Substitutions in a nanobody against a class GN sortase

The target was a class GN sortase from Gammaproteobacteria, or possibly one domain of it. Its site combined a helical stretch with neighbouring strands and loops.

Target sequence: MKKPLRENRKPRLWGGMILGIAMGVAAWQFSQGQEVYIQAWLAHGLLHTAWVRTQASGHHVKPWPGANTWPLARLSVPHLNVDQIVLARAGEGMSAFALGHSDSSVLPGELGNSVLNAPHRDTFFSFLKRLKEGDTLVLESLGSGRWHYQVSLVRVVYRTETYWVQPSLNRRLTLVSCYPCTEGEDGRRFIVIAEEIERMA

Starting nanobody (VHH) sequence: QVQLQESGGGLVQPGGSLRLSCAASGFTFDIFWMSWVRQAPGEGREWVSTINYDGSGTYYADSVKGRFTIARDNVKNTLYLLMDSLKSDDTAVYYCARLGHGRPGAFYWGQGTQVTVSS

The two are predicted to dock like this:
Amino acid sequence: MKKPLRENRKPRLWGGMILGIAMGVAAWQFSQGQEVYIQAWLAHGLLHTAWVRTQASGHHVKPWPGANTWPLARLSVPHLNVDQIVLARAGEGMSAFALGHSDSSVLPGELGNSVLNAPHRDTFFSFLKRLKEGDTLVLESLGSGRWHYQVSLVRVVYRTETYWVQPSLNRRLTLVSCYPCTEGEDGRRFIVIAEEIERMA
Amino acid sequence: QVQLQESGGGLVQPGGSLRLSCAASGFTFDIFWMSWVRQAPGEGREWVSTINYDGSGTYYADSVKGRFTIARDNVKNTLYLLMDSLKSDDTAVYYCARLGHGRPGAFYWGQGTQVTVSS
Repeated sequence: MKKPLRENRKPRLWGGMILGIAMGVAAWQFSQGQEVYIQAWLAHGLLHTAWVRTQASGHHVKPWPGANTWPLARLSVPHLNVDQIVLARAGEGMSAFALGHSDSSVLPGELGNSVLNAPHRDTFFSFLKRLKEGDTLVLESLGSGRWHYQVSLVRVVYRTETYWVQPSLNRRLTLVSCYPCTEGEDGRRFIVIAEEIERMA
Repeated sequence: QVQLQESGGGLVQPGGSLRLSCAASGFTFDIFWMSWVRQAPGEGREWVSTINYDGSGTYYADSVKGRFTIARDNVKNTLYLLMDSLKSDDTAVYYCARLGHGRPGAFYWGQGTQVTVSS
């Protein structure tokens, strides 16, 4: 009589191989989904470290080797747990985790209208759409000190409208982001305008 | 106008301690980061320590870390540097400074106070 072959391993071998492939695919997909959050965590650390070193040393400090930008300011919205670095120019890669200063506007914290652009990363900059009139922003600026601003306007505008980039005699922040932040962009922008508020005596 | 007046320097033996003070006036003290810098004879100015506007963040050069403590009193508009375990290499004029101003020529500093560490 012929001994049966080890057939009981064939179904287990195929089931184990299918399970192993499925677990490998799931691990790969999980690692792809985690890459953006790891990048954001690293960018946050590098940007804030560069900010502190710039403030402490008085020299522009690049957030990483080969960067073509440096920190200008730190924007916080305490009630929204927002803490963002403002860079000297908008960029790609890890600099897309920070606000970018429009170089045609005054530096953040100076007298006048300072224009700050949010990168097209709605997940990390959606707080702009949660701002409303009366909200307080705190801006700490390289060489200008720490200032409080109050939101005076929240609006969707067309890119062809230019009134929100005009100069101001007072300290003003204009925050700009995408609208919509999805497919089908149609030349609109979401803007938040905030004006300096006086400190209590 | 911005005025920074340092005091508390002197002659100490190696391993000794000093407390430097800096009286600030002519600006809103509690919205700025404040720093100590020093200059040894024949050398350029060296950053020593920085403190943020409310004192929640303190930063030190590697040469002084663990020995020096920066502090501020925003009620008295005063910046401090507590120096412990002083070495001869710490001999310098120490300046209170306001760094990180966004305008040209934005460094403000006082006249300095001499610290001499000698046996």

No binding measurements enter this account, and every structure and outcome was computed. Residues are numbered sequentially along each chain, without an antibody numbering scheme.

In the starting model, the binder's CDR1 lay along target residues Ser144 to Trp147 and reached Arg199, while CDR2 and a framework tryptophan met the target helix at Val52 and Ala56. Each mutant was compared with the parent sequence, meaning the best design up to that point.

The first mutant carried Ser35Val, at a CDR1 position where serine only grazed target Ala56. It scored far below the parent sequence, and no reliable binding arrangement emerged. The branched valine may have disturbed the nanobody's own packing, but so faint a contact did not explain the result.

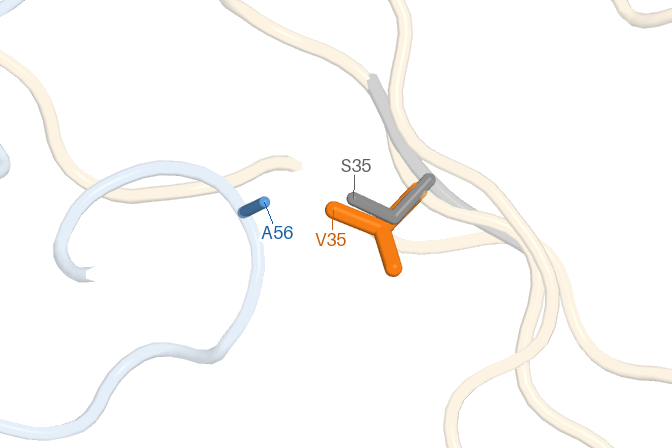
Ser35Val is overlaid on the earlier pose near target Ala56, with the old side chain gray, the new one orange and the target blue. Here and below, any dashes link polar atoms that lie close in one sampled model; the text follows the consensus of the predictions, so the two can differ.

Gly57Glu added an acidic side chain in CDR2, where glycine had made no lasting contact with the target. Predicted affinity rose sharply, and this mutant became the parent sequence. Glu57 formed a salt bridge with target Arg74, and the pose shifted. Binder Ile31, Trp33 and Leu99 gained packing against target Gly145, Trp51 and Leu142, respectively, while Ile31 left target Arg199 and binder Trp47 and Thr50 lost their hydrogen bonds to the backbone of target Ala56. The new charge pair probably anchored a better overall fit.

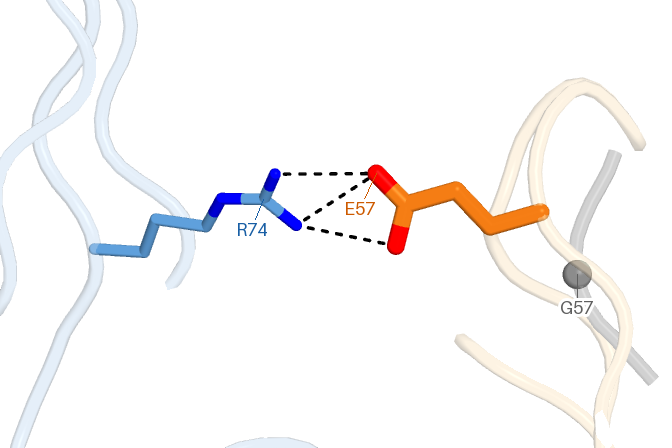
Gly57Glu is shown with target Arg74.

Trp33Ser replaced a CDR1 tryptophan that rested against target Trp51, Val52, Gln55 and Glu140 and hydrogen-bonded to Glu140. The predicted effect was strongly negative, and the binder could not be placed with confidence. Serine was presumably too small to span helix and strand as the indole ring had.

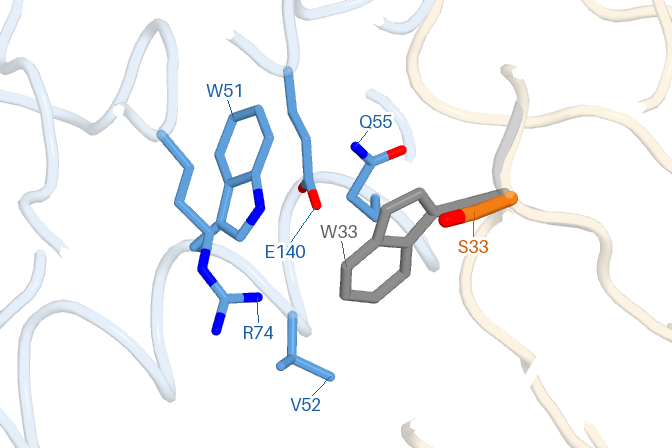
Trp33Ser is overlaid on the earlier pose among target Trp51, Val52, Gln55, Arg74 and Glu140.

Glu57Gln exchanged the acid paired with target Arg74 for an amide. This mutant underperformed by a wide margin in silico and had no dependable pose. Glutamine has nearly the same shape as glutamate, which suggested that the negative charge mattered.

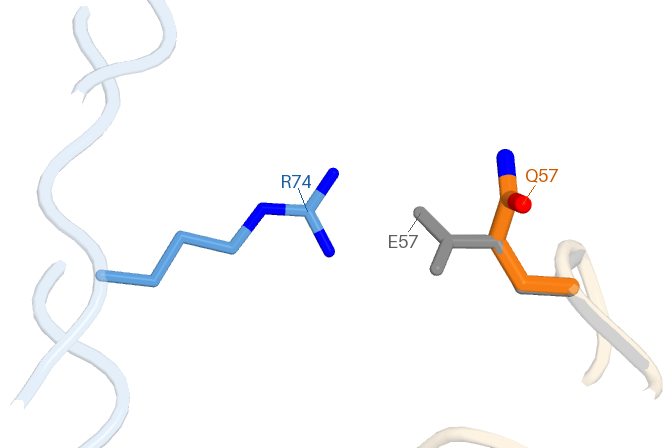
Glu57Gln is overlaid on the earlier pose beside target Arg74.

In CDR3, Phe107Tyr added a hydroxyl to a ring that lay against target Ser57 and Gly58, at the end of the helix. Predicted affinity fell steeply. Tyrosine kept that packing and hydrogen-bonded to the backbone of target Ala56, Ser57 and Gly58. Elsewhere, binder Leu99 reached target Gln55, and binder Trp33 lost its packing against target Glu140. Burying a hydroxyl strips it of water, and that cost may have exceeded what the new bonds returned.

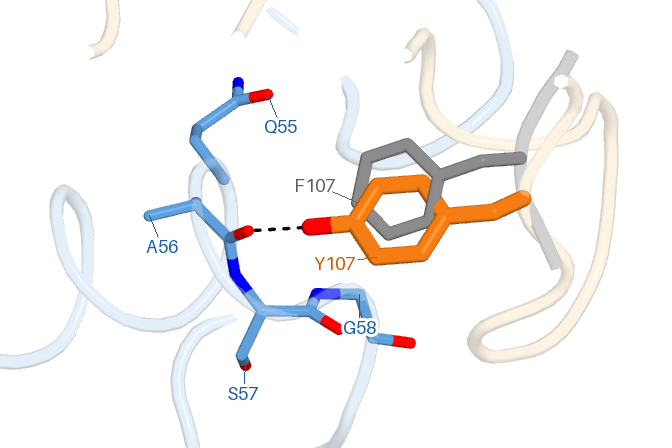
Phe107Tyr is shown with target Gln55, Ala56, Ser57 and Gly58.

Ile31Tyr changed a CDR1 residue that touched target Gly145 and Arg146 and shared a backbone-to-backbone hydrogen bond with Arg146. The mutant scored about level with the parent sequence and was not retained. Tyrosine preserved the backbone bond and lay against target Arg146 and Arg199, while binder Asp30 gained a salt bridge to Arg146. The position seemed to accept a larger side chain without rewarding it.

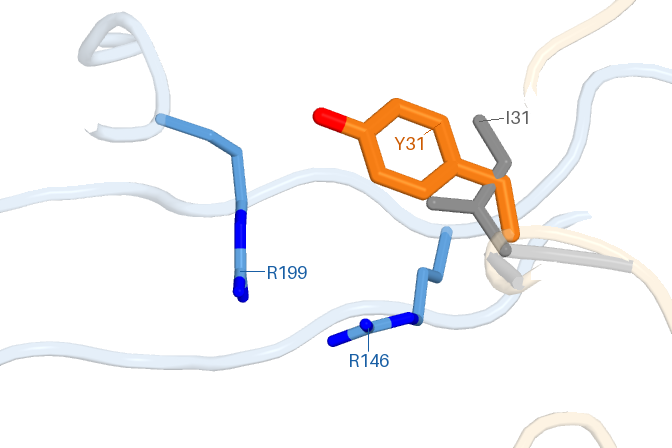
Ile31Tyr is shown with target Arg146 and Arg199, with the old binder laid onto the new pose.

The next mutant combined Ile31Asp with Tyr53Trp. Ile31 lay against target Gly145 and Arg146, and Tyr53, in CDR2, against target Glu140 and Arg146. The pair outperformed the parent sequence in silico, and both substitutions were carried forward. Asp31 kept the backbone bond and formed salt bridges with target Arg146 and Arg199. Trp53 retained the tyrosine's packing and hydrogen-bonded to target Glu140, and binder Glu57 gained a hydrogen bond to target His48. An acid plausibly suited the arginines, and an indole NH the glutamate, but neither substitution was tested alone, so the credit could not be divided.

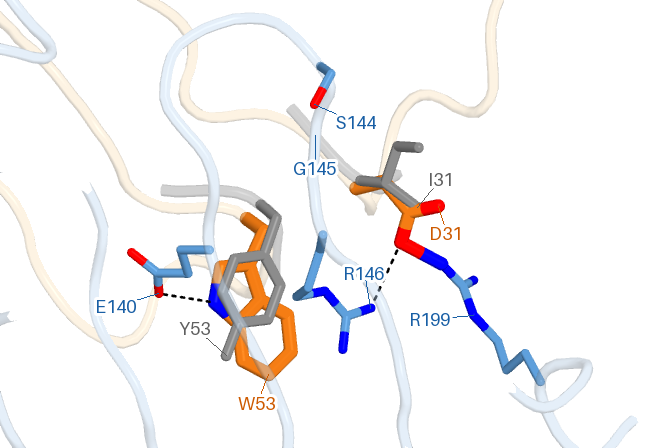
Ile31Asp and Tyr53Trp are shown with target Glu140, Ser144, Gly145, Arg146 and Arg199.

Phe107Tyr was then made in this new parent sequence, where phenylalanine still met target Ser57 and Gly58. The mutant scored far below it. Tyrosine hydrogen-bonded to the target backbone from Gln55 to Gly58 but packed only against Ser57. Added hydrogen bonds again seemed a poor exchange for a wholly nonpolar ring.

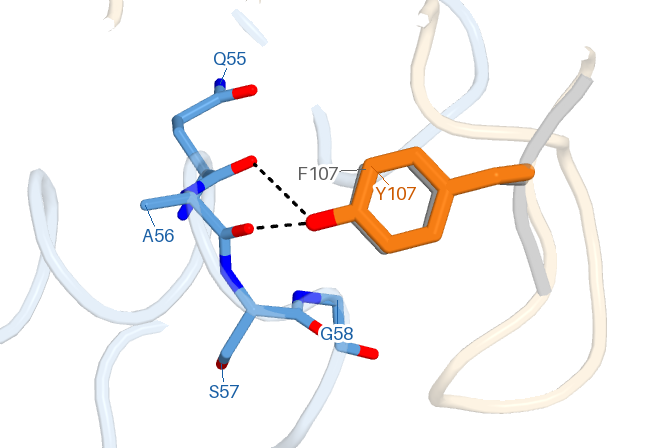
Phe107Tyr is shown beside target residues Gln55 to Gly58.

Thr28Pro altered a CDR1 residue that only brushed target Arg199. Predicted affinity was essentially unchanged, and threonine stayed. Proline made no persistent target contact, which was consistent with a peripheral position contributing little.

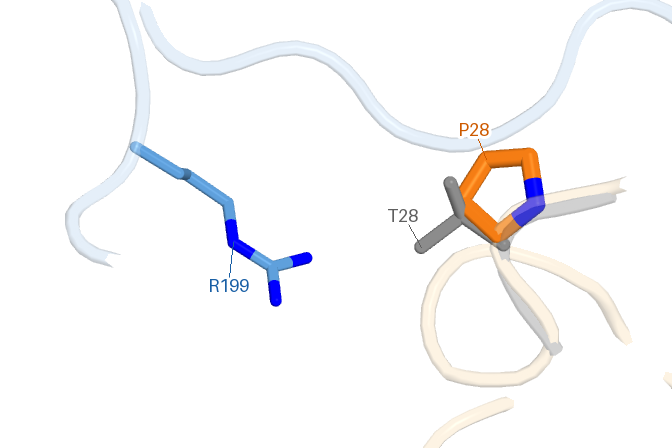
Thr28Pro is shown with target Arg199.

Phe107Val put a small branched side chain in place of the ring lying on target Ser57 and Gly58. The predicted effect was large and negative, with no trustworthy model of the complex. Taken with the tyrosine mutants, this suggested that the position needed the reach of a phenyl ring as well as its nonpolar character.

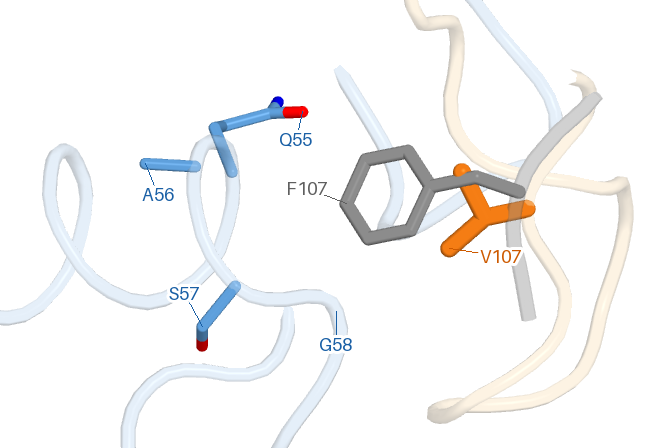
Phe107Val is shown with target Gln55, Ala56, Ser57 and Gly58.

Trp33Ser was also tried alongside Asp31 and Trp53, with the tryptophan at 33 still contacting target Trp51, Val52, Gln55 and Glu140. Predicted affinity fell a long way. Serine made only a hydrogen bond to target Gln55. Binder Arg98 gained a bond to the backbone of target Gly143, but binder Glu57 and Tyr59 lost their contacts with target His48. The large ring therefore appeared to support the neighbouring CDR2 contacts in addition to making its own.

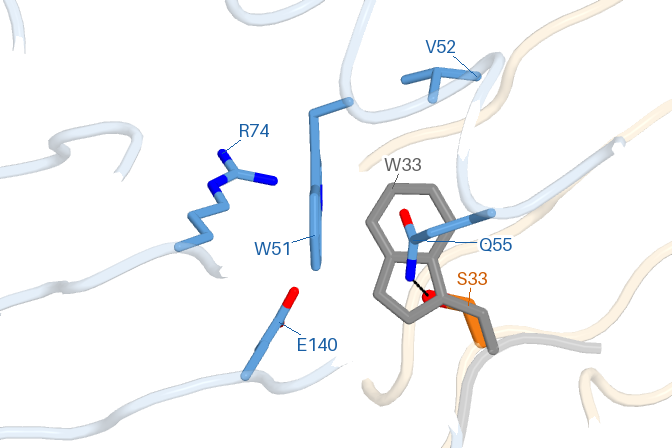
Trp33Ser is shown with target Trp51, Val52, Gln55, Arg74 and Glu140.

Asp30Glu and Phe107Tyr were introduced together. Asp30, in CDR1, formed a salt bridge with target Arg199 and bonded through its backbone to target Arg146, while Phe107 rested on target Ser57 and Gly58. The double mutant scored below the parent sequence. Glu30 kept the backbone bond but lost the salt bridge, and Tyr107 bonded to the target backbone from Ala56 to Gly58 while packing against Ser57. Binder Leu99 traded target Gly143 for Gln55. Since Phe107Tyr alone had cost more, the tyrosine probably accounted for the decline, and the contacts did not explain why it was milder here.

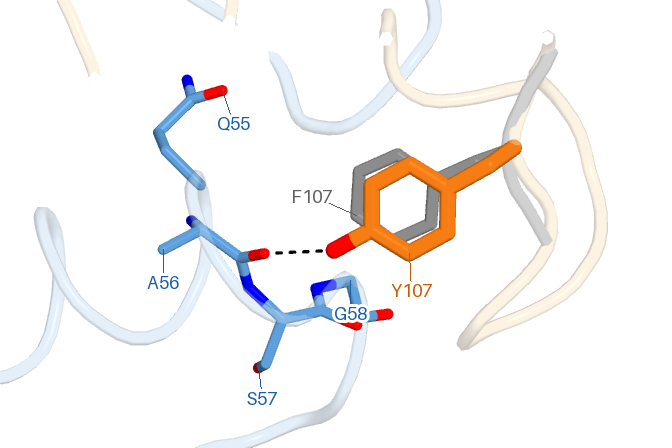
Phe107Tyr from the double mutant is shown with target residues Gln55 to Gly58.

Glu57Asp shortened by one carbon the side chain that paired with target Arg74 and hydrogen-bonded to target His48. In silico, the mutant underperformed heavily. Aspartate held no stable contact with the target, and binder Tyr59 also lost hold of His48. The charge apparently helped only when the side chain was long enough to deliver it.

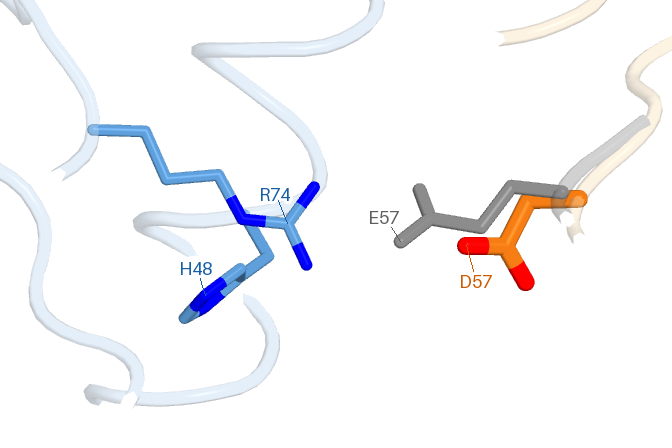
Glu57Asp is shown with target His48 and Arg74.

Leu99Met changed a CDR3 leucine nestled among target Gly58, Leu142 and Gly143. The mutant scored far below the parent sequence, and its placement on the target was uncertain. Both residues are hydrophobic, so the branched shape of leucine may have fitted between these loops better than the longer, more flexible methionine.

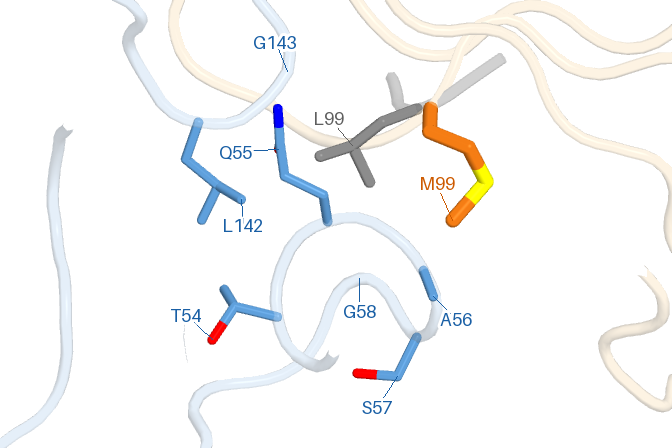
Leu99Met is shown with target residues Thr54 to Gly58, Leu142 and Gly143.

Gly100Val added a side chain at a CDR3 position in only marginal contact with target Gly143. The predicted effect was positive, and the mutant became the parent sequence. Valine itself still hardly met Gly143, but binder Arg98 gained a hydrogen bond to that residue's backbone. Binder Leu99 exchanged target Gly143 for Gln55, and binder Phe107 lost its packing against target Gly58. Valine's own contacts did not explain the gain, though it may have stiffened the loop in a useful conformation.

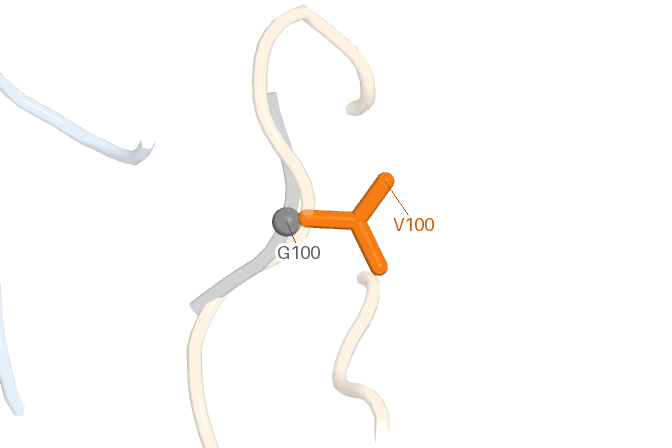
Gly100Val is shown with no target residue close enough to be drawn.

Gly105Asn replaced a CDR3 glycine whose backbone hydrogen-bonded to that of target Gly58. Predicted affinity fell, and glycine was kept. Asparagine preserved the backbone bond and added both packing and a hydrogen bond with target His59, so the contacts gave no reason for the loss. The loop may have preferred backbone angles that glycine adopts more easily.

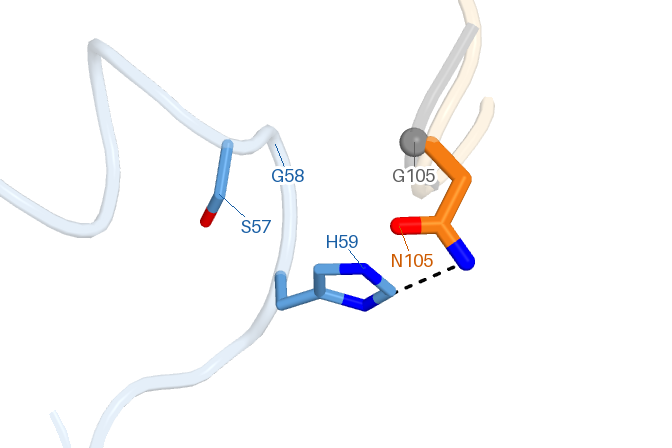
Gly105Asn is shown with target Ser57, Gly58 and His59.

The best design overall carried Ile31Asp, Tyr53Trp, Gly57Glu and Gly100Val. It scored far above the starting nanobody, and its interface was predicted with confidence.

Final sequence: QVQLQESGGGLVQPGGSLRLSCAASGFTFDDFWMSWVRQAPGEGREWVSTINWDGSETYYADSVKGRFTIARDNVKNTLYLLMDSLKSDDTAVYYCARLVHGRPGAFYWGQGTQVTVSS

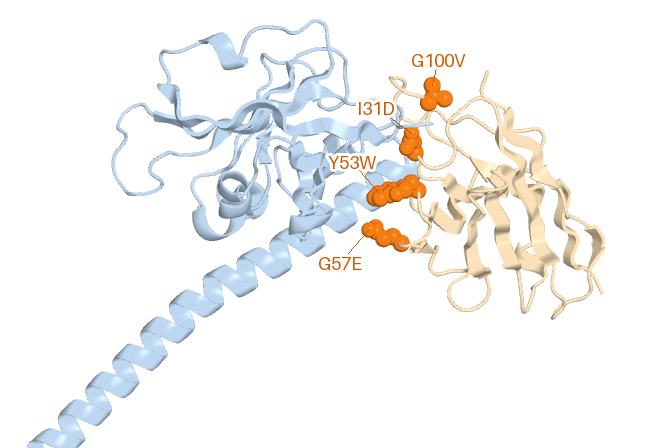
The whole final complex is shown with the target pale blue, the binder pale orange and the side chains that differ from the start as orange spheres.

Taken together, the predictions favored a binder with acids facing the target's arginines and well-fitted hydrophobic side chains along its helix and loops. The clearest preferences were for tryptophan at binder position 33, spanning the target helix and Glu140, and glutamate at 57, with both the charge and the length to reach target Arg74. Binder Asp31 and Trp53 were favored as a pair, and with Asp30 they covered target Glu140, Arg146 and Arg199. In CDR3, the models preferred leucine at 99, valine over glycine at 100, glycine at 105 and phenylalanine at 107.

The predictions argued against shrinking binder Trp33 or Phe107, neutralizing or shortening Glu57, and placing valine at 35 or methionine at 99. They also disfavored tyrosine at 107 and asparagine at 105, where extra hydrogen bonds around the end of the target helix came with lower predicted affinity.